# Minibinder substitutions against an Agaricus bisporus DRBM protein

The target is a DRBM domain-containing protein from the mushroom Agaricus bisporus, possibly represented here by a single domain.

Target sequence: MSAHESGYMNKLNTVCNRQGWKLTKDEGVQSGPKHQPIWTGHVYVNGKPFGGQGRSIAAAREAAAMAALDYYRAYNPGVVPSDF

Starting minibinder, 67 residues: MSRRERERRRLLARARRRYRRVQRRKEELFRQLVAGEVSSAAYRRTFRALSFQQRAQWEIIVKLEAQ

Predicted starting complex, target first:
């Protein structure tokens, strides 16, 4: 069961588009037992990495995007809309 | 190799070890979530705190690599 809400990648993409920042992602790494794999994935904002984990690469990227939004909310006032 | 370069390499290795330690904690935290050992709310709070800690080490790594 994923612990994070969906839509973080969409929100991060919106922020990056507004700022003209490059958003990329890796293909992820799968680990753990074959019957219960754990995905680790990263998103990159102008090369700055943010990582997350999930049951799929998509879920791992959602967690990574949440971490990215938290960072920019804290360190770049006004860049992340307040309802994100 | 100069004393300054040895100190830079030492500090860089330490920051990289700390970065990896936080990565392992994030992976363990996720395993605890899947096993039902932590709530969704507790997972989110701890994941966010760990992500800030990991970012702090990444910033140190970048700074040392630029020297």
């Amino acid at each position: 069961m994923s612990a994070h809400e969906s839509g973080y990648m969409n929100k991060l993409n919106t922020v990056c588009n507004r700022q003209g920042w490059k958003l990329t992602k890796d293909e992820g790494v799968q680990s753990g037992p074959k019957h219960q794999p754990i995905w680790t994935g990263h998103v990159y904002v102008n090369g700055k990495p943010f990582g997350g984990q999930g049951r799929s690469i998509a879920a791992a990227r959602e967690a990574a995007a949440m971490a990215a939004l938290d960072y920019y909310r804290a360190y770049n006032p006004g860049v992340v809309p307040s309802d994100f | 190799m100069s004393r300054r370069e040895r100190e830079r390499r030492r500090l860089l290795a330490r920051a990289r070890r700390r970065y990896r330690r936080v990565q392992r904690r994030k992976e363990e935290l996720f395993r605890q979530l899947v096993a039902g050992e932590v709530s969704s709310a507790a997972y989110r709070r701890t994941f966010r705190a760990l992500s800030f800690q990991q970012r702090a080490q990444w910033e140190i790594i970048v700074k040392l690599e630029a020297q």

The target's site spans strands carrying I38, T40 and K48 to G54, a helix face from A63 to Y75, and nearby loops. Two binder helices lie against it.

All structures and outcomes here are computed, so each change in binding is a prediction rather than a measurement. Each design is made from, and compared with, the reference: the best design so far, initially the starting sequence. Substitutions always refer to the binder.

## F30A/W58I

F30A/W58I is predicted to be severely damaging. In the reference, binder F30 rests on target I38, Q53 and G54, and binder W58 on target K48 and P49. The variant cannot be placed reliably, plausibly because both helices lose aromatic surface.

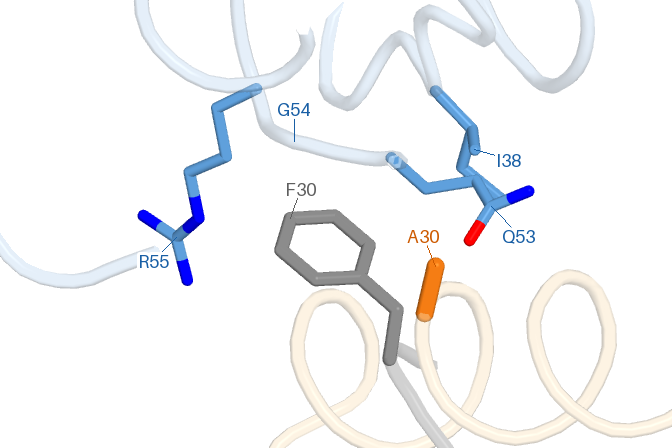
F30A near target I38, Q53 and G54, with the old side chain gray, the new one orange and target residues blue. Here and below, any dashes link polar atoms that lie close in one sampled model; the discussion ignores those that don't recur across predictions.

## L33S/R44E

With L33S/R44E, predicted affinity decreases sharply. Both original residues touch target A3, and binder R44 hydrogen-bonds to target Y8. No dependable binding arrangement emerges; lost hydrophobic surface, charge reversal or both could be responsible.

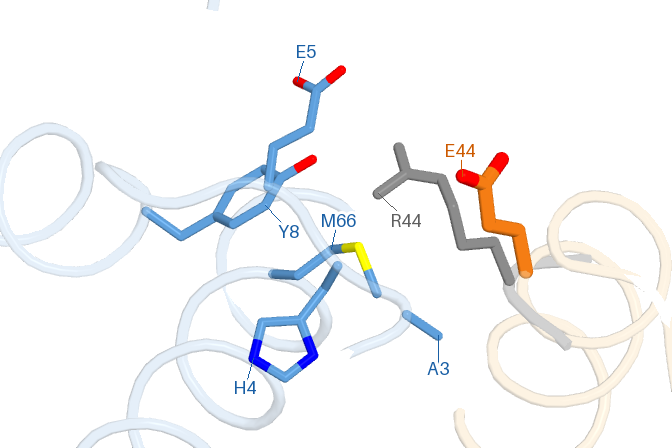
R44E overlaid on the reference pose, near target A3, E5 and Y8.

## F47I

F47I makes the modelled interaction much weaker. Binder F47, on helix 2, sits between target strand residue G52 and helix residues A63, M66 and A67. Isoleucine leaves the binder's position uncertain, suggesting that hydrophobicity alone cannot replace the ring's reach and flat shape.

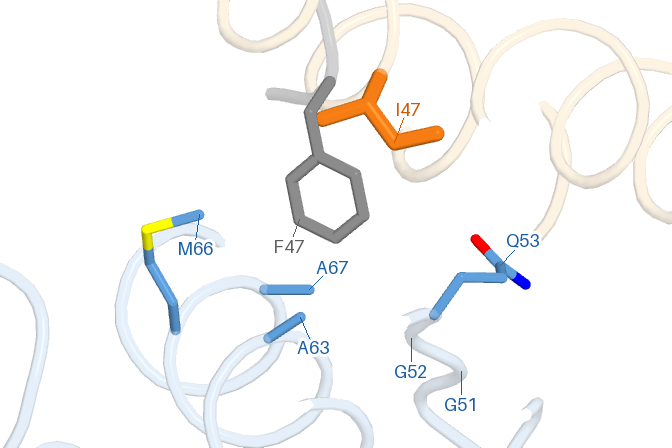
F47I among target G52, A63, M66 and A67.

## Y43F

Predicted affinity decreases with Y43F. The binder's tyrosine leans on target A3, whereas phenylalanine keeps no consistent contact. Only the hydroxyl differs, so it may help seat the ring.

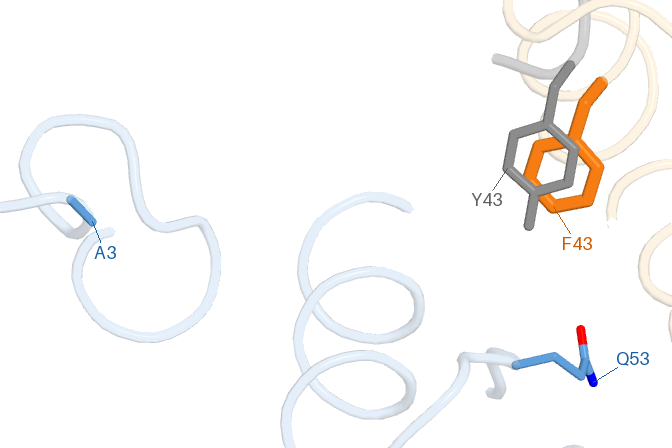
Y43F beside target A3 and Q53.

## F47M/W58Q

The F47M/W58Q pair is predicted to be very damaging. Flexible methionine replaces the ring against the target helix, and polar glutamine the ring over target K48 and P49. The complex is too uncertain to show new contacts, and the two effects cannot be separated.

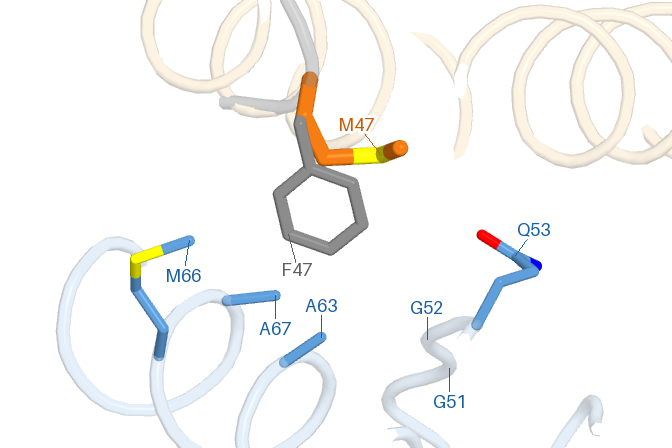
F47M overlaid on the reference pose, near target G52, A63 and M66.

## F30V/R31L

With F30V/R31L, the modelled interaction gets far weaker. Binder F30 and R31 both contact target I38 from helix 1, and the variant has no reliable placement. Both replacements are hydrophobic, but may be too short to cover the same strand surface.

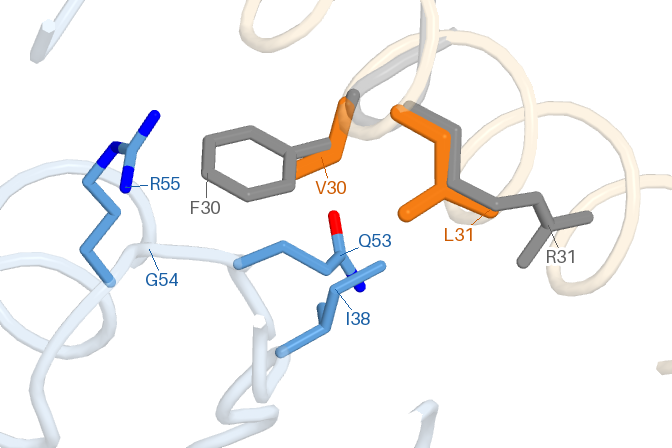
F30V/R31L overlaid on the reference pose, near target I38, Q53 and G54.

## F30S/V34D

F30S/V34D greatly decreases predicted affinity. Serine replaces the ring over target I38, Q53 and G54, while aspartate replaces a valine that only grazes target R55. A salt bridge to that arginine is conceivable, but no credible complex emerges, perhaps because too much nonpolar surface is gone.

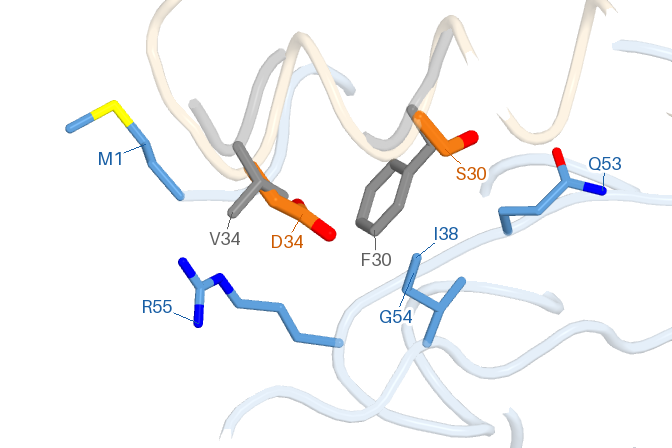
F30S/V34D overlaid on the reference pose, near target I38, Q53 and R55.

## Q23N

Q23N is predicted to be damaging. Binder Q23 brushes target T40 and Q53; the shorter asparagine makes no lasting contact. Binder V34 gains packing against target R55, but binder F52 loses it with target Y71, as does binder R55 with target K48. These distant losses may explain the decline.

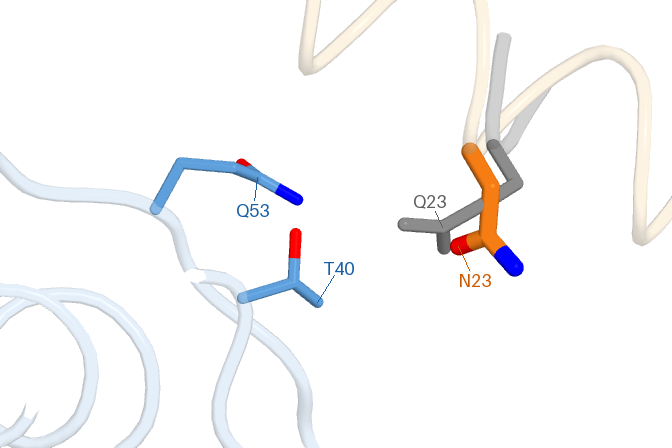
Q23N beside target T40 and Q53.

## R31V/F52Y

The modelled interaction gets weaker with R31V/F52Y. Valine preserves the contact with target I38. Binder F52 lies against target D70, Y71, A74 and Y75, but tyrosine only skims the last of these. The added hydroxyl may fit poorly, although neither substitution is tested alone.

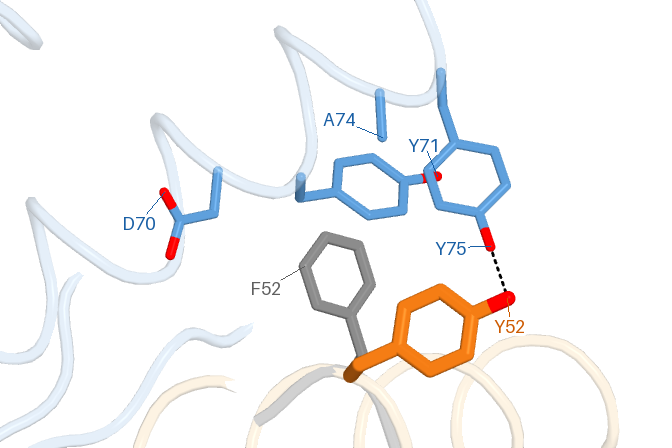
F52Y near target D70, Y71, A74 and Y75.

## F47N

Predicted affinity decreases steeply with F47N, and the binder's placement becomes unreliable. A small polar amide probably cannot replace phenylalanine against the nonpolar target residues A63, M66 and A67.

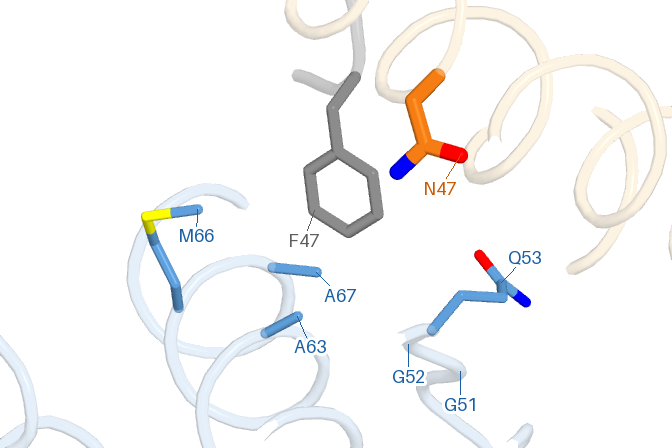
F47N among target G52, A63, M66 and A67.

## R44I/F47V

R44I/F47V is predicted to be highly damaging. Isoleucine cannot reproduce the arginine's hydrogen bond to target Y8, and valine probably underfills the space beside target A63 and M66. No trustworthy pose results, as with the other replacements of binder F47, though R44I may contribute.

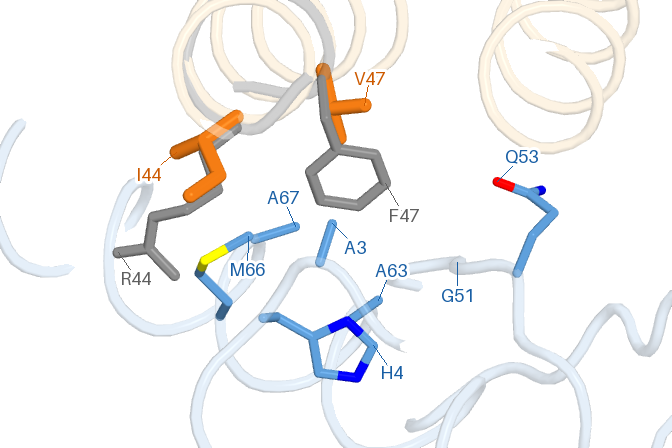
R44I/F47V overlaid on the reference pose, near target A3, A63 and M66.

## Q23T

Q23T is predicted to be advantageous and becomes the reference. Threonine touches target Q53 only lightly, as glutamine does. Elsewhere, binder E27 gains a hydrogen bond to target T40, while binder R48 loses contact with target M66. Given Q23N, shortening alone is no explanation; threonine's branched shape may help position the next helical turn.

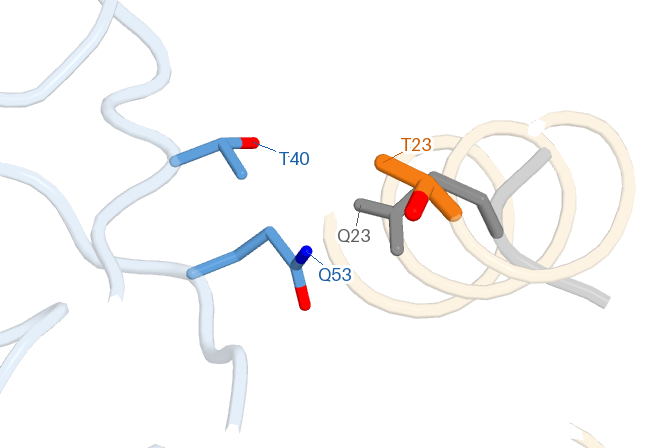
Q23T beside target T40 and Q53.

## E27V

Predicted affinity increases with E27V, making Q23T/E27V the reference. Valine gives up glutamate's hydrogen bond to target T40, keeps the contact with target Q53 and adds one with target I38. Nonpolar packing seems worth more here than a hydrogen bond that requires a charged group to shed water.

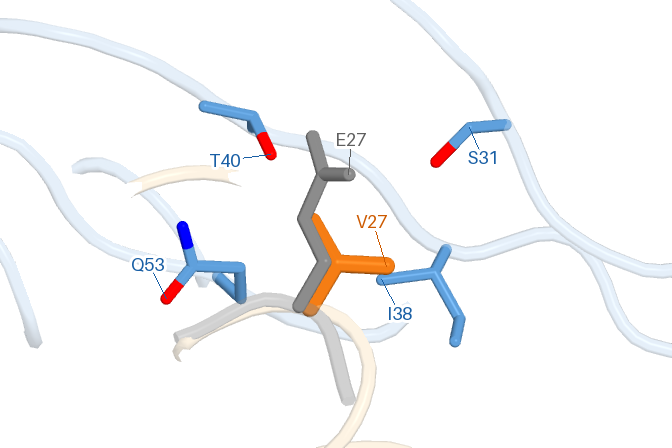
E27V near target I38, T40 and Q53.

## F30L/S40E

F30L/S40E leaves the modelled interaction much weaker. Leucine retains target I38, Q53 and G54 but loses target R55, and binder K26 gains packing against target Q53. Binder S40 scarcely reaches target S2, whereas glutamate sits close to target E5. Charge repulsion is a plausible cause, though this design does not isolate it.

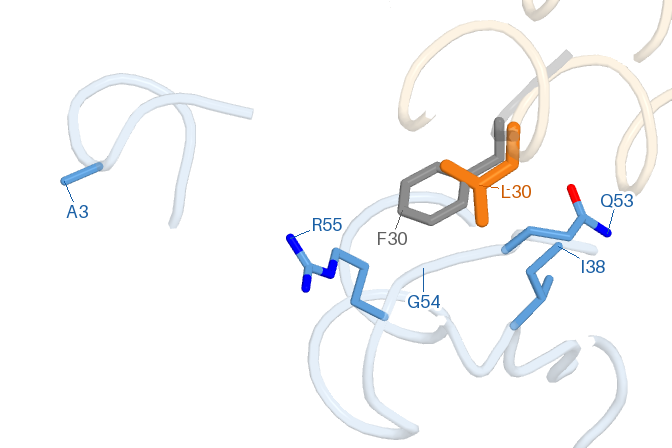
F30L near target I38, Q53, G54 and R55.

## W58L

W58L is predicted to be strongly damaging. Leucine still touches target P49, but the binder shifts, and its R55 loses packing against target K48 and F50 and a hydrogen bond to the target P49 backbone. The broad tryptophan ring may brace this end of helix 2.

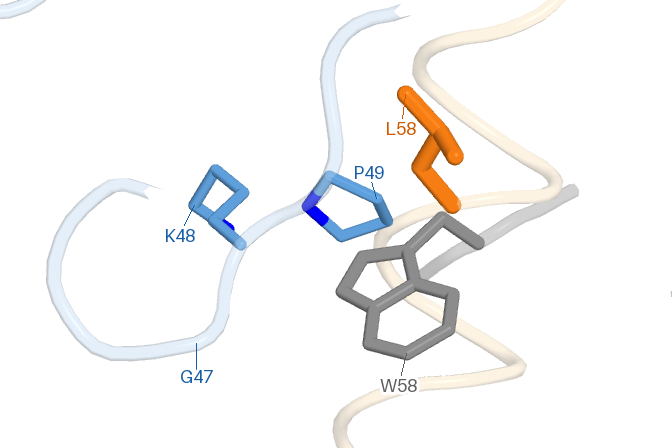
W58L beside target G47, K48 and P49.

## F47T

F47T brings a large decrease in predicted affinity. Threonine maintains none of the ring's contacts with target G52, A63, M66 and A67. Binder K26 also loses its hydrogen bond to target G51, and binder R55 parts from target K48, suggesting that the vacancy loosens both helices.

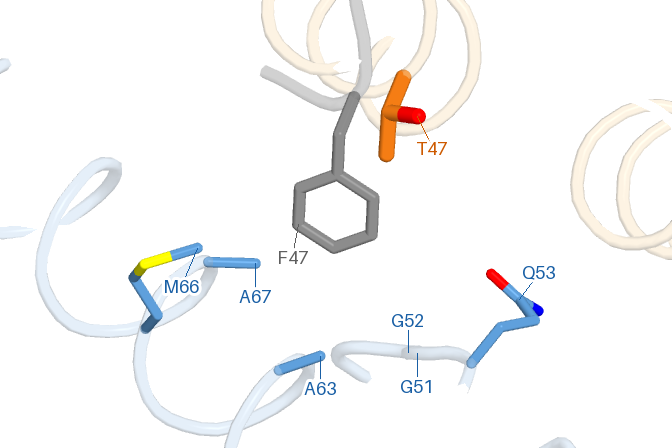
F47T among target G52, A63, M66 and A67.

## K26F

With K26F, the modelled interaction gets far weaker. Binder K26 hydrogen-bonds to the backbone of target G51. A phenyl ring cannot donate such a bond and may crowd the strand, which could explain why no convincing pose is found.

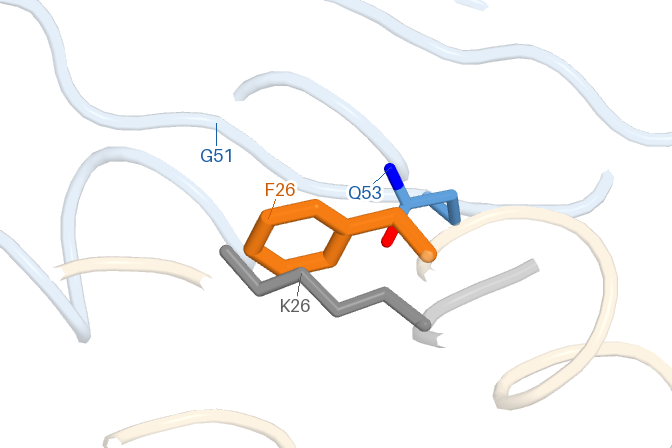
K26F beside target G51 and Q53.

## F30L/R55V

F30L/R55V increases predicted affinity, and both substitutions are kept. Leucine again holds target I38, Q53 and G54 while losing target R55. Binder V55 retains target F50 and Y71; it gives up the arginine's backbone hydrogen bond to target P49 and packing against target K48, but also removes a positive charge from beside that lysine.

Elsewhere, target Q53 gains binder K26 as a packing partner and loses binder V27. The salt bridge to target D70 passes from binder R48 to binder R44, which also approaches the like-charged target R73. The contrast with F30L/S40E suggests that the partner substitution matters, possibly through charge repulsion, but F30L's own effect remains unknown.

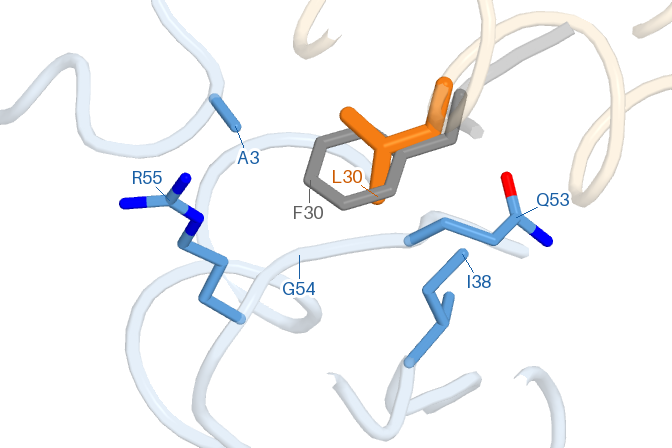
F30L with target I38, Q53, G54 and R55.

## Q23T/E27V/F30L/R55V together

The best design overall carries Q23T/E27V/F30L/R55V. Its modelled interaction is much stronger than the starting design's, and its interface is predicted with confidence.

Final sequence: MSRRERERRRLLARARRRYRRVTRRKVELLRQLVAGEVSSAAYRRTFRALSFQQVAQWEIIVKLEAQ

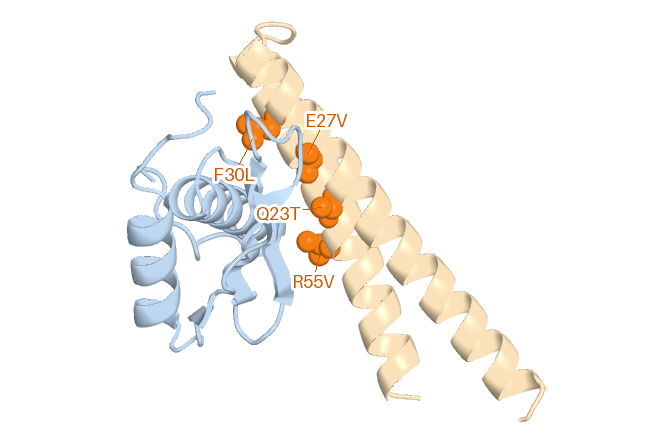
The whole complex, with the target pale blue, the binder pale orange and the Q23T/E27V/F30L/R55V side chains as orange spheres.

## What this target wants from a binder

The predictions favor aromatic anchors along binder helix 2: F47 between the target's strand and helix, W58 on target P49 and, less certainly, F52 against target Y71 and Y75. Every design replacing binder F47 or W58 fares much worse, even with hydrophobic substitutes. Tyrosine is preferred to phenylalanine at binder position 43.

On binder helix 1, they favor threonine at 23, a hydrogen-bond donor such as lysine at 26, and nonpolar side chains at 27 and 30 over target I38. Leucine can serve at 30, whereas alanine, valine and serine appear only in pairs predicted to be damaging.

Charge preferences are more tentative. The best design pairs binder R44 with target D70 and binder E59 with target K48, and has neutral valine at binder position 55. The predictions argue for avoiding an acid near target E5 or a base near target K48 and, most clearly, for keeping the aromatic anchors at full size.